Recognition of ribosomal protein uS9 by a helical minibinder

The site on small ribosomal subunit protein uS9 poses a problem of mixed chemistry. Its helices and loops expose hydrocarbon side chains among polar groups and charges of both signs, and a partner must cover this surface while compensating for any hydrogen bonds to water that it displaces.

Target sequence: MAKVQYYGTGRRKKSVARVRLVPGDGKIIINERELDDYFGLETLKTIVKQPLVLTDTLGKFDVLCKVAGGGYTGQAGAIRHGISRALLKFDEELRPALKKAGFLTRDPRMKERKKYGLKKARRAPQFSKR

Starting binder, 75 residues: DALRRTVQRLVQTLEAFFRGPSEALIREMEALRDEGIRTLEGAPDDDPAAVRFFERNTSRIIARMREELARRRRQ

Predicted starting complex, target first:
């Protein structure tokens, strides 16, 4: 079987995570420790799994991750970001969902068009306000 | 972001299913899928690709959950 690896680097605050996705059955290893051993808080474990569940890839890959810097909350965010970027190497069709969920950026909220009462894309750099 | 919260609940529900498969948990996944679709369709920024992707993937997860429950009942 060919060796298939998808790499992604994630960042959150002072944390940097280097993520590899390899064919497997859903094991998540962080700094040579299992996910449950590395993170004590359930919310942090959930954060790590979110992109894999959203894209229905949790059972396809083992996640091998090295993370450094920051606290555990920043590290979980960095890992999520790195997993999401590695998933794009596997399948670019995942981008719309990962982007919409805010897993590809540190800024999950973007400047939006005005609410539907009168909204359309304001063509932000434009002078279309004739 | 409401979709992020829905995804969190999807993860938690799926984890519960693996610990103890049940029809109730499958119905909860179906409700979360419908909730996520409504969230995406109601958002001010429309992204039809995200809606189609979300519906397709959650439906596949649900189908696998039904297969797993059926498999366990035969064992």
């Amino acid at each position: 079987m060919a060796k298939v690896q998808y790499y992604g680097t994630g960042r959150r605050k002072k944390s940097v995570a280097r993520v590899r996705l390899v064919p497997g059955d859903g094991k998540i290893i962080i700094n040579e420790r299992e996910l449950d051993d590395y993170f004590g808080l359930e919310t942090l474990k959930t954060i790590v799994k979110q992109p894999l569940v959203l894209t229905d890839t949790l059972g396809k890959f083992d996640v091998l991750c090295k993370v450094a810097g920051g606290g555990y909350t920043g590290q979980a965010g960095a890992i999520r970001h790195g997993i999401s970027r590695a998933l794009l190497k596997f399948d670019e069709e995942l981008r719309p969902a990962l982007k919409k969920a805010g897993f590809l950026t540190r800024d999950p909220r973007m400047k939006e068009r005005k609410k539907y009462g009168l909204k359309k894309a304001r063509r932000a750099p434009q002078f279309s306000k004739r | 972001d409401a979709l992020r919260r829905t995804v969190q609940r999807l993860v938690q529900t799926l984890e519960a299913f693996f610990r103890g498969p049940s029809e109730a948990l499958i119905r909860e996944m179906e409700a979360l899928r419908d909730e996520g679709i409504r969230t995406l369709e109601g958002a001010p920024d429309d992204d039809p690709a995200a809606v189609r992707f979300f519906e397709r993937n959650t439906s596949r997860i649900i189908a696998r959950m039904r297969e797993e429950l059926a498999r366990r009942r035969r064992q």

All structures and effects on binding described here are computed rather than measured, and may be mistaken. Each round tests a replacement against the baseline, the best design up to that point.

Round 1. Asn57→Lys changes a residue in the binder's third helix that hydrogen-bonds to the backbone of target Leu54 and Thr55 and rests against Asp56. Predicted affinity decreases, and Asn57 stays. The lysine cannot be placed reliably, and it is probably too long and flexible to reproduce the amide's backbone interactions.

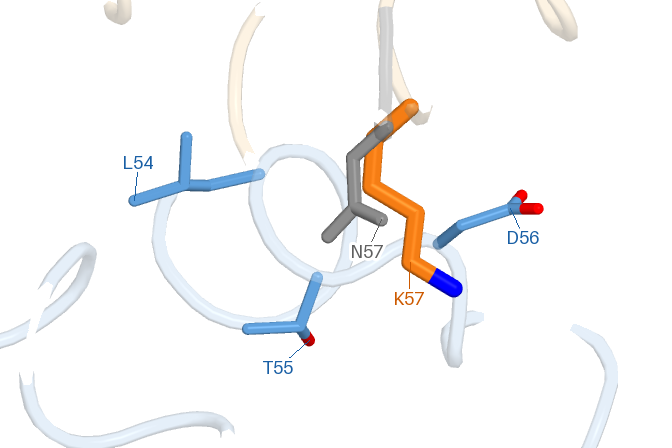
Asn57→Lys, with the old side chain in gray, the new one in orange, and target Leu54, Thr55 and Asp56 in blue. Only one of the repeated predictions is pictured each time, with dashes for its possible hydrogen bonds; only those that persist from model to model count as bonds in the text.

Round 2. Thr58→Ile alters the next residue of the third helix, which has no persistent contact with the target. The modelled interface improves, and Ile58 enters the baseline. It only grazes target Val53 and Leu54, but binder Asn57 gains packing against Thr55, and binder Ile61 against Val53. The nonpolar side chain may help seat its neighbours on the target.

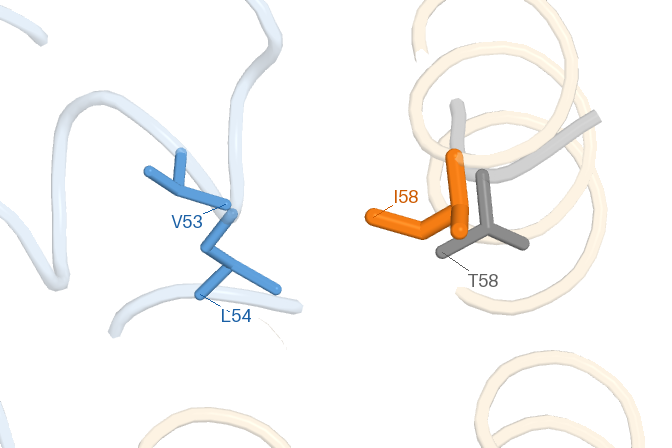
Thr58→Ile beside target Val53 and Leu54.

Round 3. Val7→Ile enlarges a first-helix residue that lies against target Gln50, Leu54 and Phe103. The replacement is expected to enhance affinity and is kept. Isoleucine meets the same partners, suggesting that its extra carbon fills this largely nonpolar space more completely.

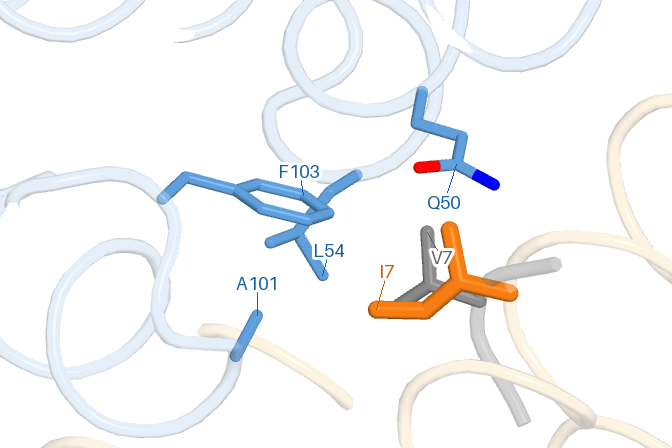
Val7→Ile among target Gln50, Leu54, Ala101 and Phe103.

Round 4. Ile58→Thr restores the starting residue where isoleucine brushes target Val53 and Leu54, now with Ile7 present in the binder. Predicted affinity decreases sharply, so Ile58 remains. Threonine again makes no lasting target contact. So light a contact does not explain so large an effect, and isoleucine may also support the binder's own packing.

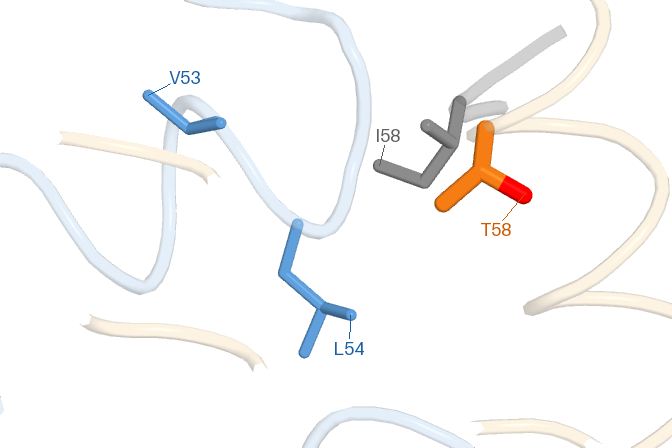
Ile58→Thr with target Val53 and Leu54.

Round 5. Ala24→Ser adds a hydroxyl at a second-helix position that does not engage the target. Predicted affinity is essentially unchanged, and the baseline keeps alanine. Serine also stays clear of the target, which probably accounts for the indifference.

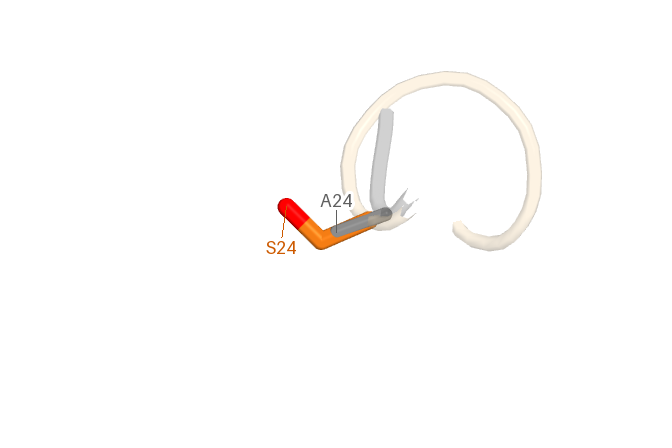
Ala24→Ser, with no target residue near enough to be drawn.

Round 6. Gln8→Ser shortens a first-helix side chain that leans on target Thr46. The change is predicted to boost binding and is carried forward. Serine exchanges that packing for a hydrogen bond to target Gln50, while binder Ala50 loses contact with target Lys100. A short side chain has little freedom to surrender on binding, which may make this hydrogen bond economical.

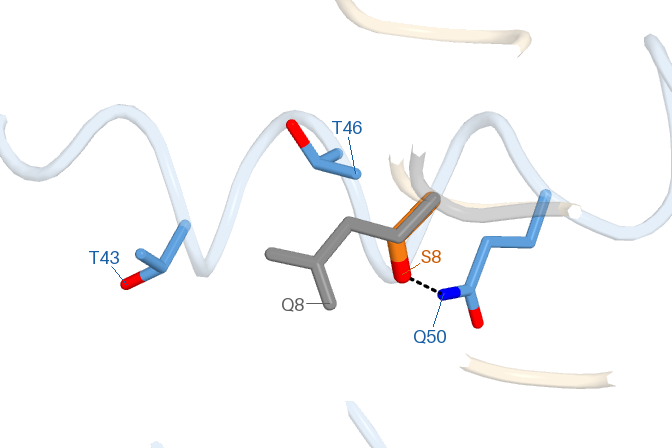
Gln8→Ser near target Thr43, Thr46 and Gln50.

Round 7. Asp47→Trp puts an indole in the loop before the binder's third helix, where aspartate skims target Pro96 and Lys100. The variant underperforms in silico and is set aside. Tryptophan lies against target Pro96, Lys99 and Lys100, and binder Phe53 gains contact with Thr55, Leu94 and Ala97. However, binder Asp45 loses its salt bridge to Lys100, and binder Asn57 its hydrogen bond to the Leu54 backbone. The bulky ring may shift the binder at a cost that the added packing cannot repay.

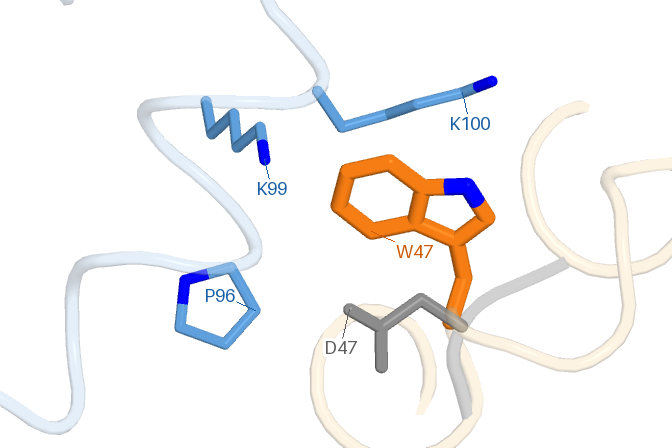
Asp47→Trp with target Pro96, Lys99 and Lys100.

Round 8. Asp46→Pro changes the preceding loop residue, which is in marginal contact with target Lys100. Predicted affinity increases, and Pro46 joins the baseline. Its contact with Lys100 is equally marginal, binder Asp45 loses its salt bridge to that lysine, and binder Asp1 approaches the like-charged target Glu112. These contacts do not explain the gain. Proline restricts backbone rotation and may hold the loop in a suitable shape.

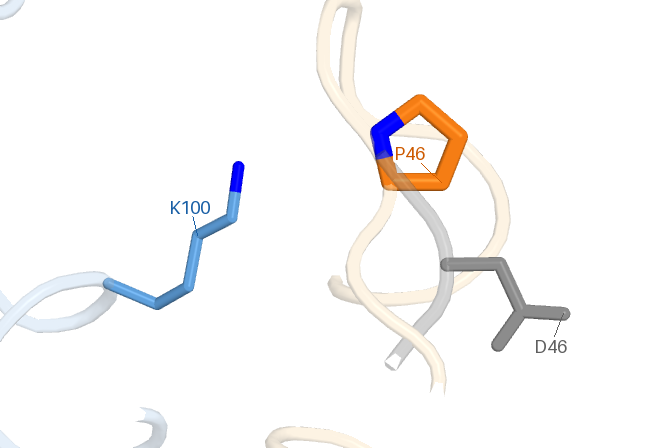
Asp46→Pro beside target Lys100.

Round 9. Glu15→Asp shortens a first-helix acid that lies against target Lys49, forms a salt bridge with it, and sits near the like charge of target Glu42. Computed affinity holds about level, and Glu15 is retained. Aspartate preserves the salt bridge without the packing or the approach to Glu42. Elsewhere, binder Asp1 parts from target Glu112, and binder Arg4 from target Pro108. Either acid appears able to pair with the flexible lysine.

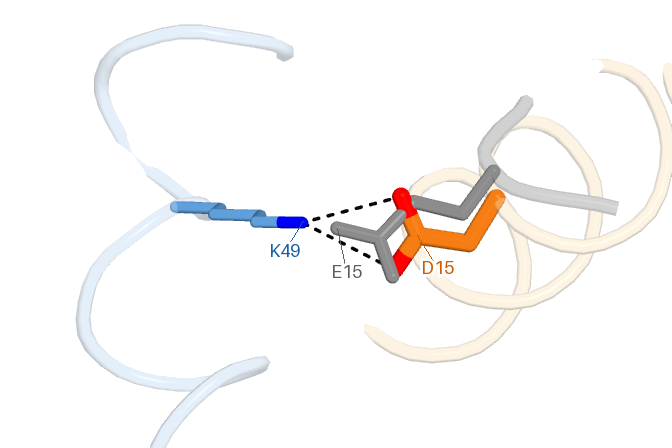
Glu15→Asp with target Lys49.

Round 10. Phe53→Ile replaces a third-helix ring that, in the current baseline, contacts target Glu93 and Pro96. This variant outperforms in silico and becomes the baseline. Isoleucine settles against target Pro96 and Ala97, and binder Asp1 is no longer near target Glu112. A compact branched group plausibly fits this stretch of helix better than a broad ring.

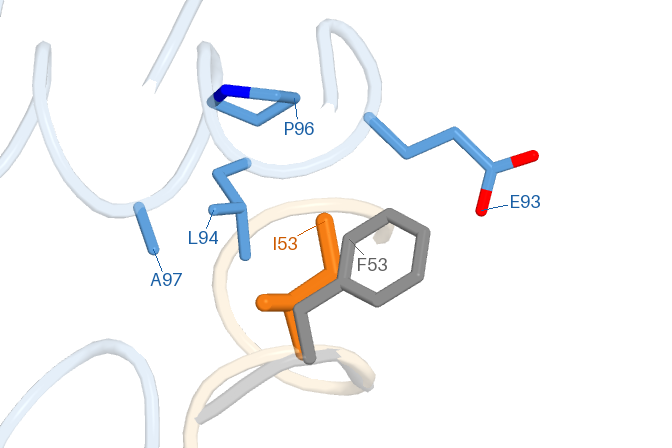
Binder Phe53→Ile with target Glu93, Leu94, Pro96 and Ala97.

Round 11. Arg4→Gln removes the charge from a first-helix residue that hydrogen-bonds to the backbone of target Ala101 and lies along Phe103. Little change in affinity is predicted, so Arg4 stays. Glutamine keeps those interactions, adds a hydrogen bond to target Arg80, and bonds through its backbone to target Gln50. Target Lys100 gains packing from binder Asp47 but loses that of binder Leu3. The new hydrogen bonds may do little more than replace bonds to water.

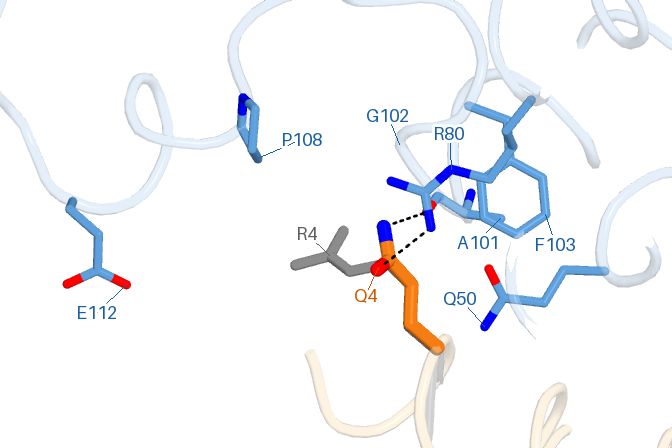
Arg4→Gln among target residues including Gln50, Arg80, Ala101 and Phe103.

Round 12. Val11→Gln introduces an amide on the first helix, where valine nestles among target Thr46, Lys49, Gln50 and Val53. The modelled interface deteriorates, and valine is retained. Glutamine reaches the same residues except Gln50, and packing is lost between binder Glu15 and target Lys49 and between binder Ile61 and target Val53. A likely cost is the partial burial of a polar group without a hydrogen-bonding partner.

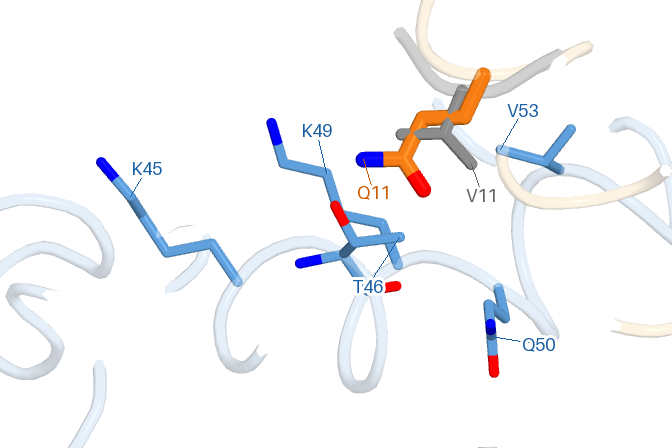
Val11→Gln with target Lys45, Thr46, Lys49, Gln50 and Val53.

Round 13. Leu10→Met exchanges a first-helix residue that only just reaches target Val53. Predicted binding is much the same, and the baseline keeps leucine. Methionine makes the same glancing contact, so the difference in shape probably matters little to the target.

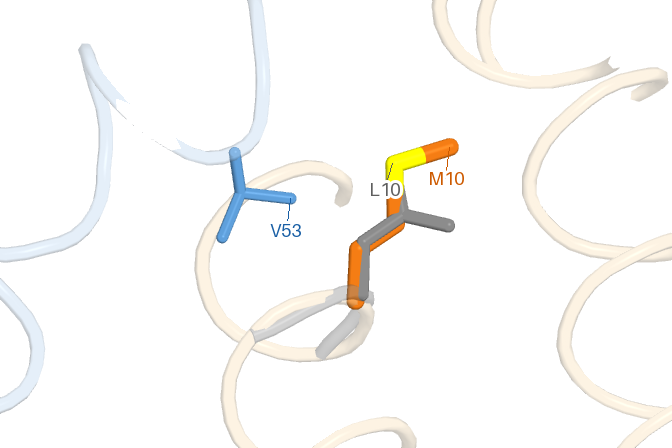
Leu10→Met near target Val53.

Round 14. Ala49→Val adds bulk early in the binder's third helix, where alanine touches target Pro96. The variant performs comparably in silico and is not adopted. Valine finds no partner beyond Pro96, suggesting that a methyl group already suffices here.

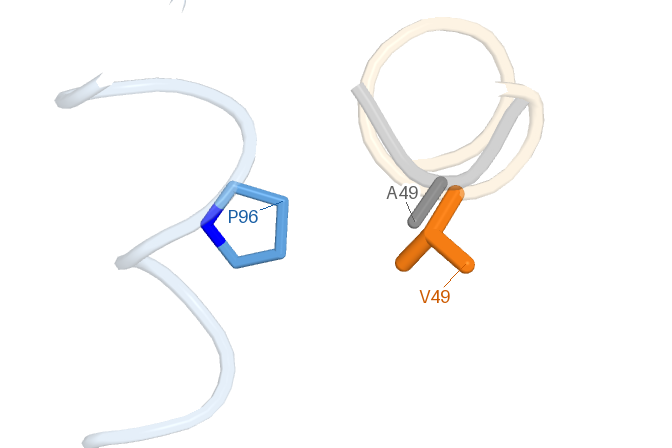
Ala49→Val beside target Pro96.

Round 15. Val11→Leu places a longer hydrocarbon where valine contacts target Thr46, Lys49, Gln50 and Val53. Expected affinity scarcely moves, and Val11 remains. Leucine keeps these contacts except Gln50, while binder Glu15 loses both its packing against target Lys49 and its proximity to target Glu42. Glutamine also gives up the Gln50 contact, so its poorer showing more likely reflects polarity than size.

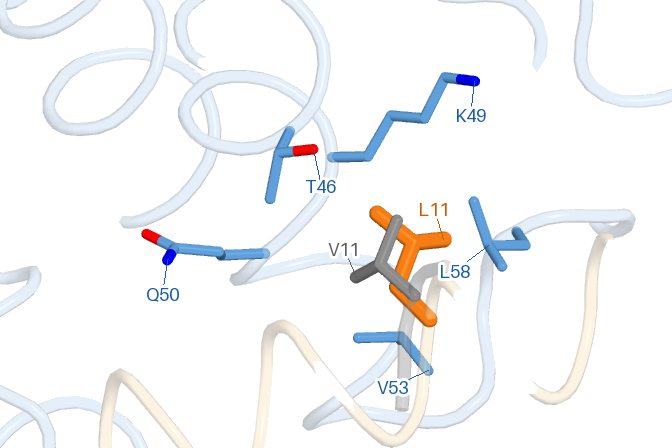
Val11→Leu among target Thr46, Lys49, Gln50, Val53 and Leu58.

Round 16. Ile53→Val trims the third-helix residue that rests on target Pro96 and Ala97. Predicted affinity stays about the same, leaving Ile53 in place. The binder's new valine contacts target Leu94 and Ala97. Both branched residues reach Ala97, consistent with a preference for a compact aliphatic group.

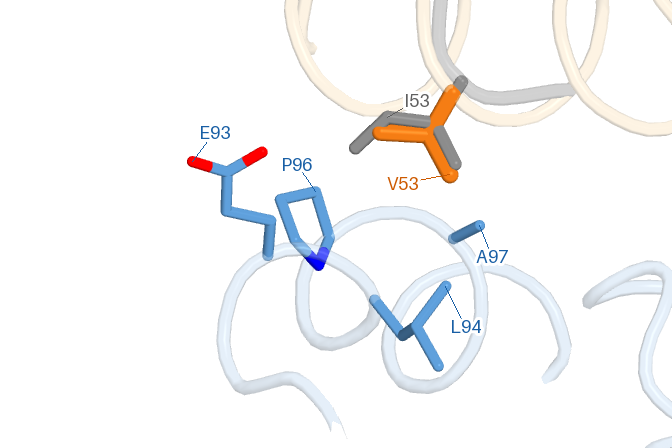
Binder Ile53→Val with target Glu93, Leu94, Pro96 and Ala97.

The best design of the series is the baseline set in round 10, carrying Val7→Ile/Gln8→Ser/Asp46→Pro/Phe53→Ile/Thr58→Ile. It far outperforms the starting binder in silico, and its interface is modelled with confidence.

Final sequence: DALRRTISRLVQTLEAFFRGPSEALIREMEALRDEGIRTLEGAPDPDPAAVRIFERNISRIIARMREELARRRRQ

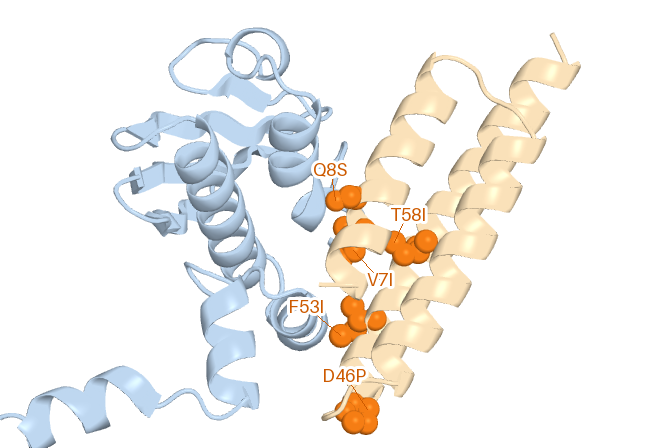
The final complex, with the target in pale blue, the binder in pale orange, and side chains that differ from the start as orange spheres.

For this target, the predictions favor moderately sized aliphatic side chains on the binder's first and third helices. Isoleucine at position 7 covers target Leu54 and Phe103, valine or leucine at 11 meets target Val53, and isoleucine or valine at 53 reaches target Ala97. Isoleucine at 58 is strongly preferred to threonine despite its slight direct contact. Binder Leu3, Leu40, Ala50, Phe54 and Ile61 supply further packing, and Arg64 pairs with target Asp56, although these positions are not varied.

Around this packing, the models favor serine at binder position 8 for target Gln50, asparagine at 57 for the backbone of target Leu54, and proline at 46 in the loop. Either acid serves at 15 opposite target Lys49, and arginine or glutamine at 4 can bond to the backbone of target Ala101. The predictions argue against a polar amide at 11, tryptophan at 47, phenylalanine at 53, lysine at 57 and, most markedly, threonine at 58.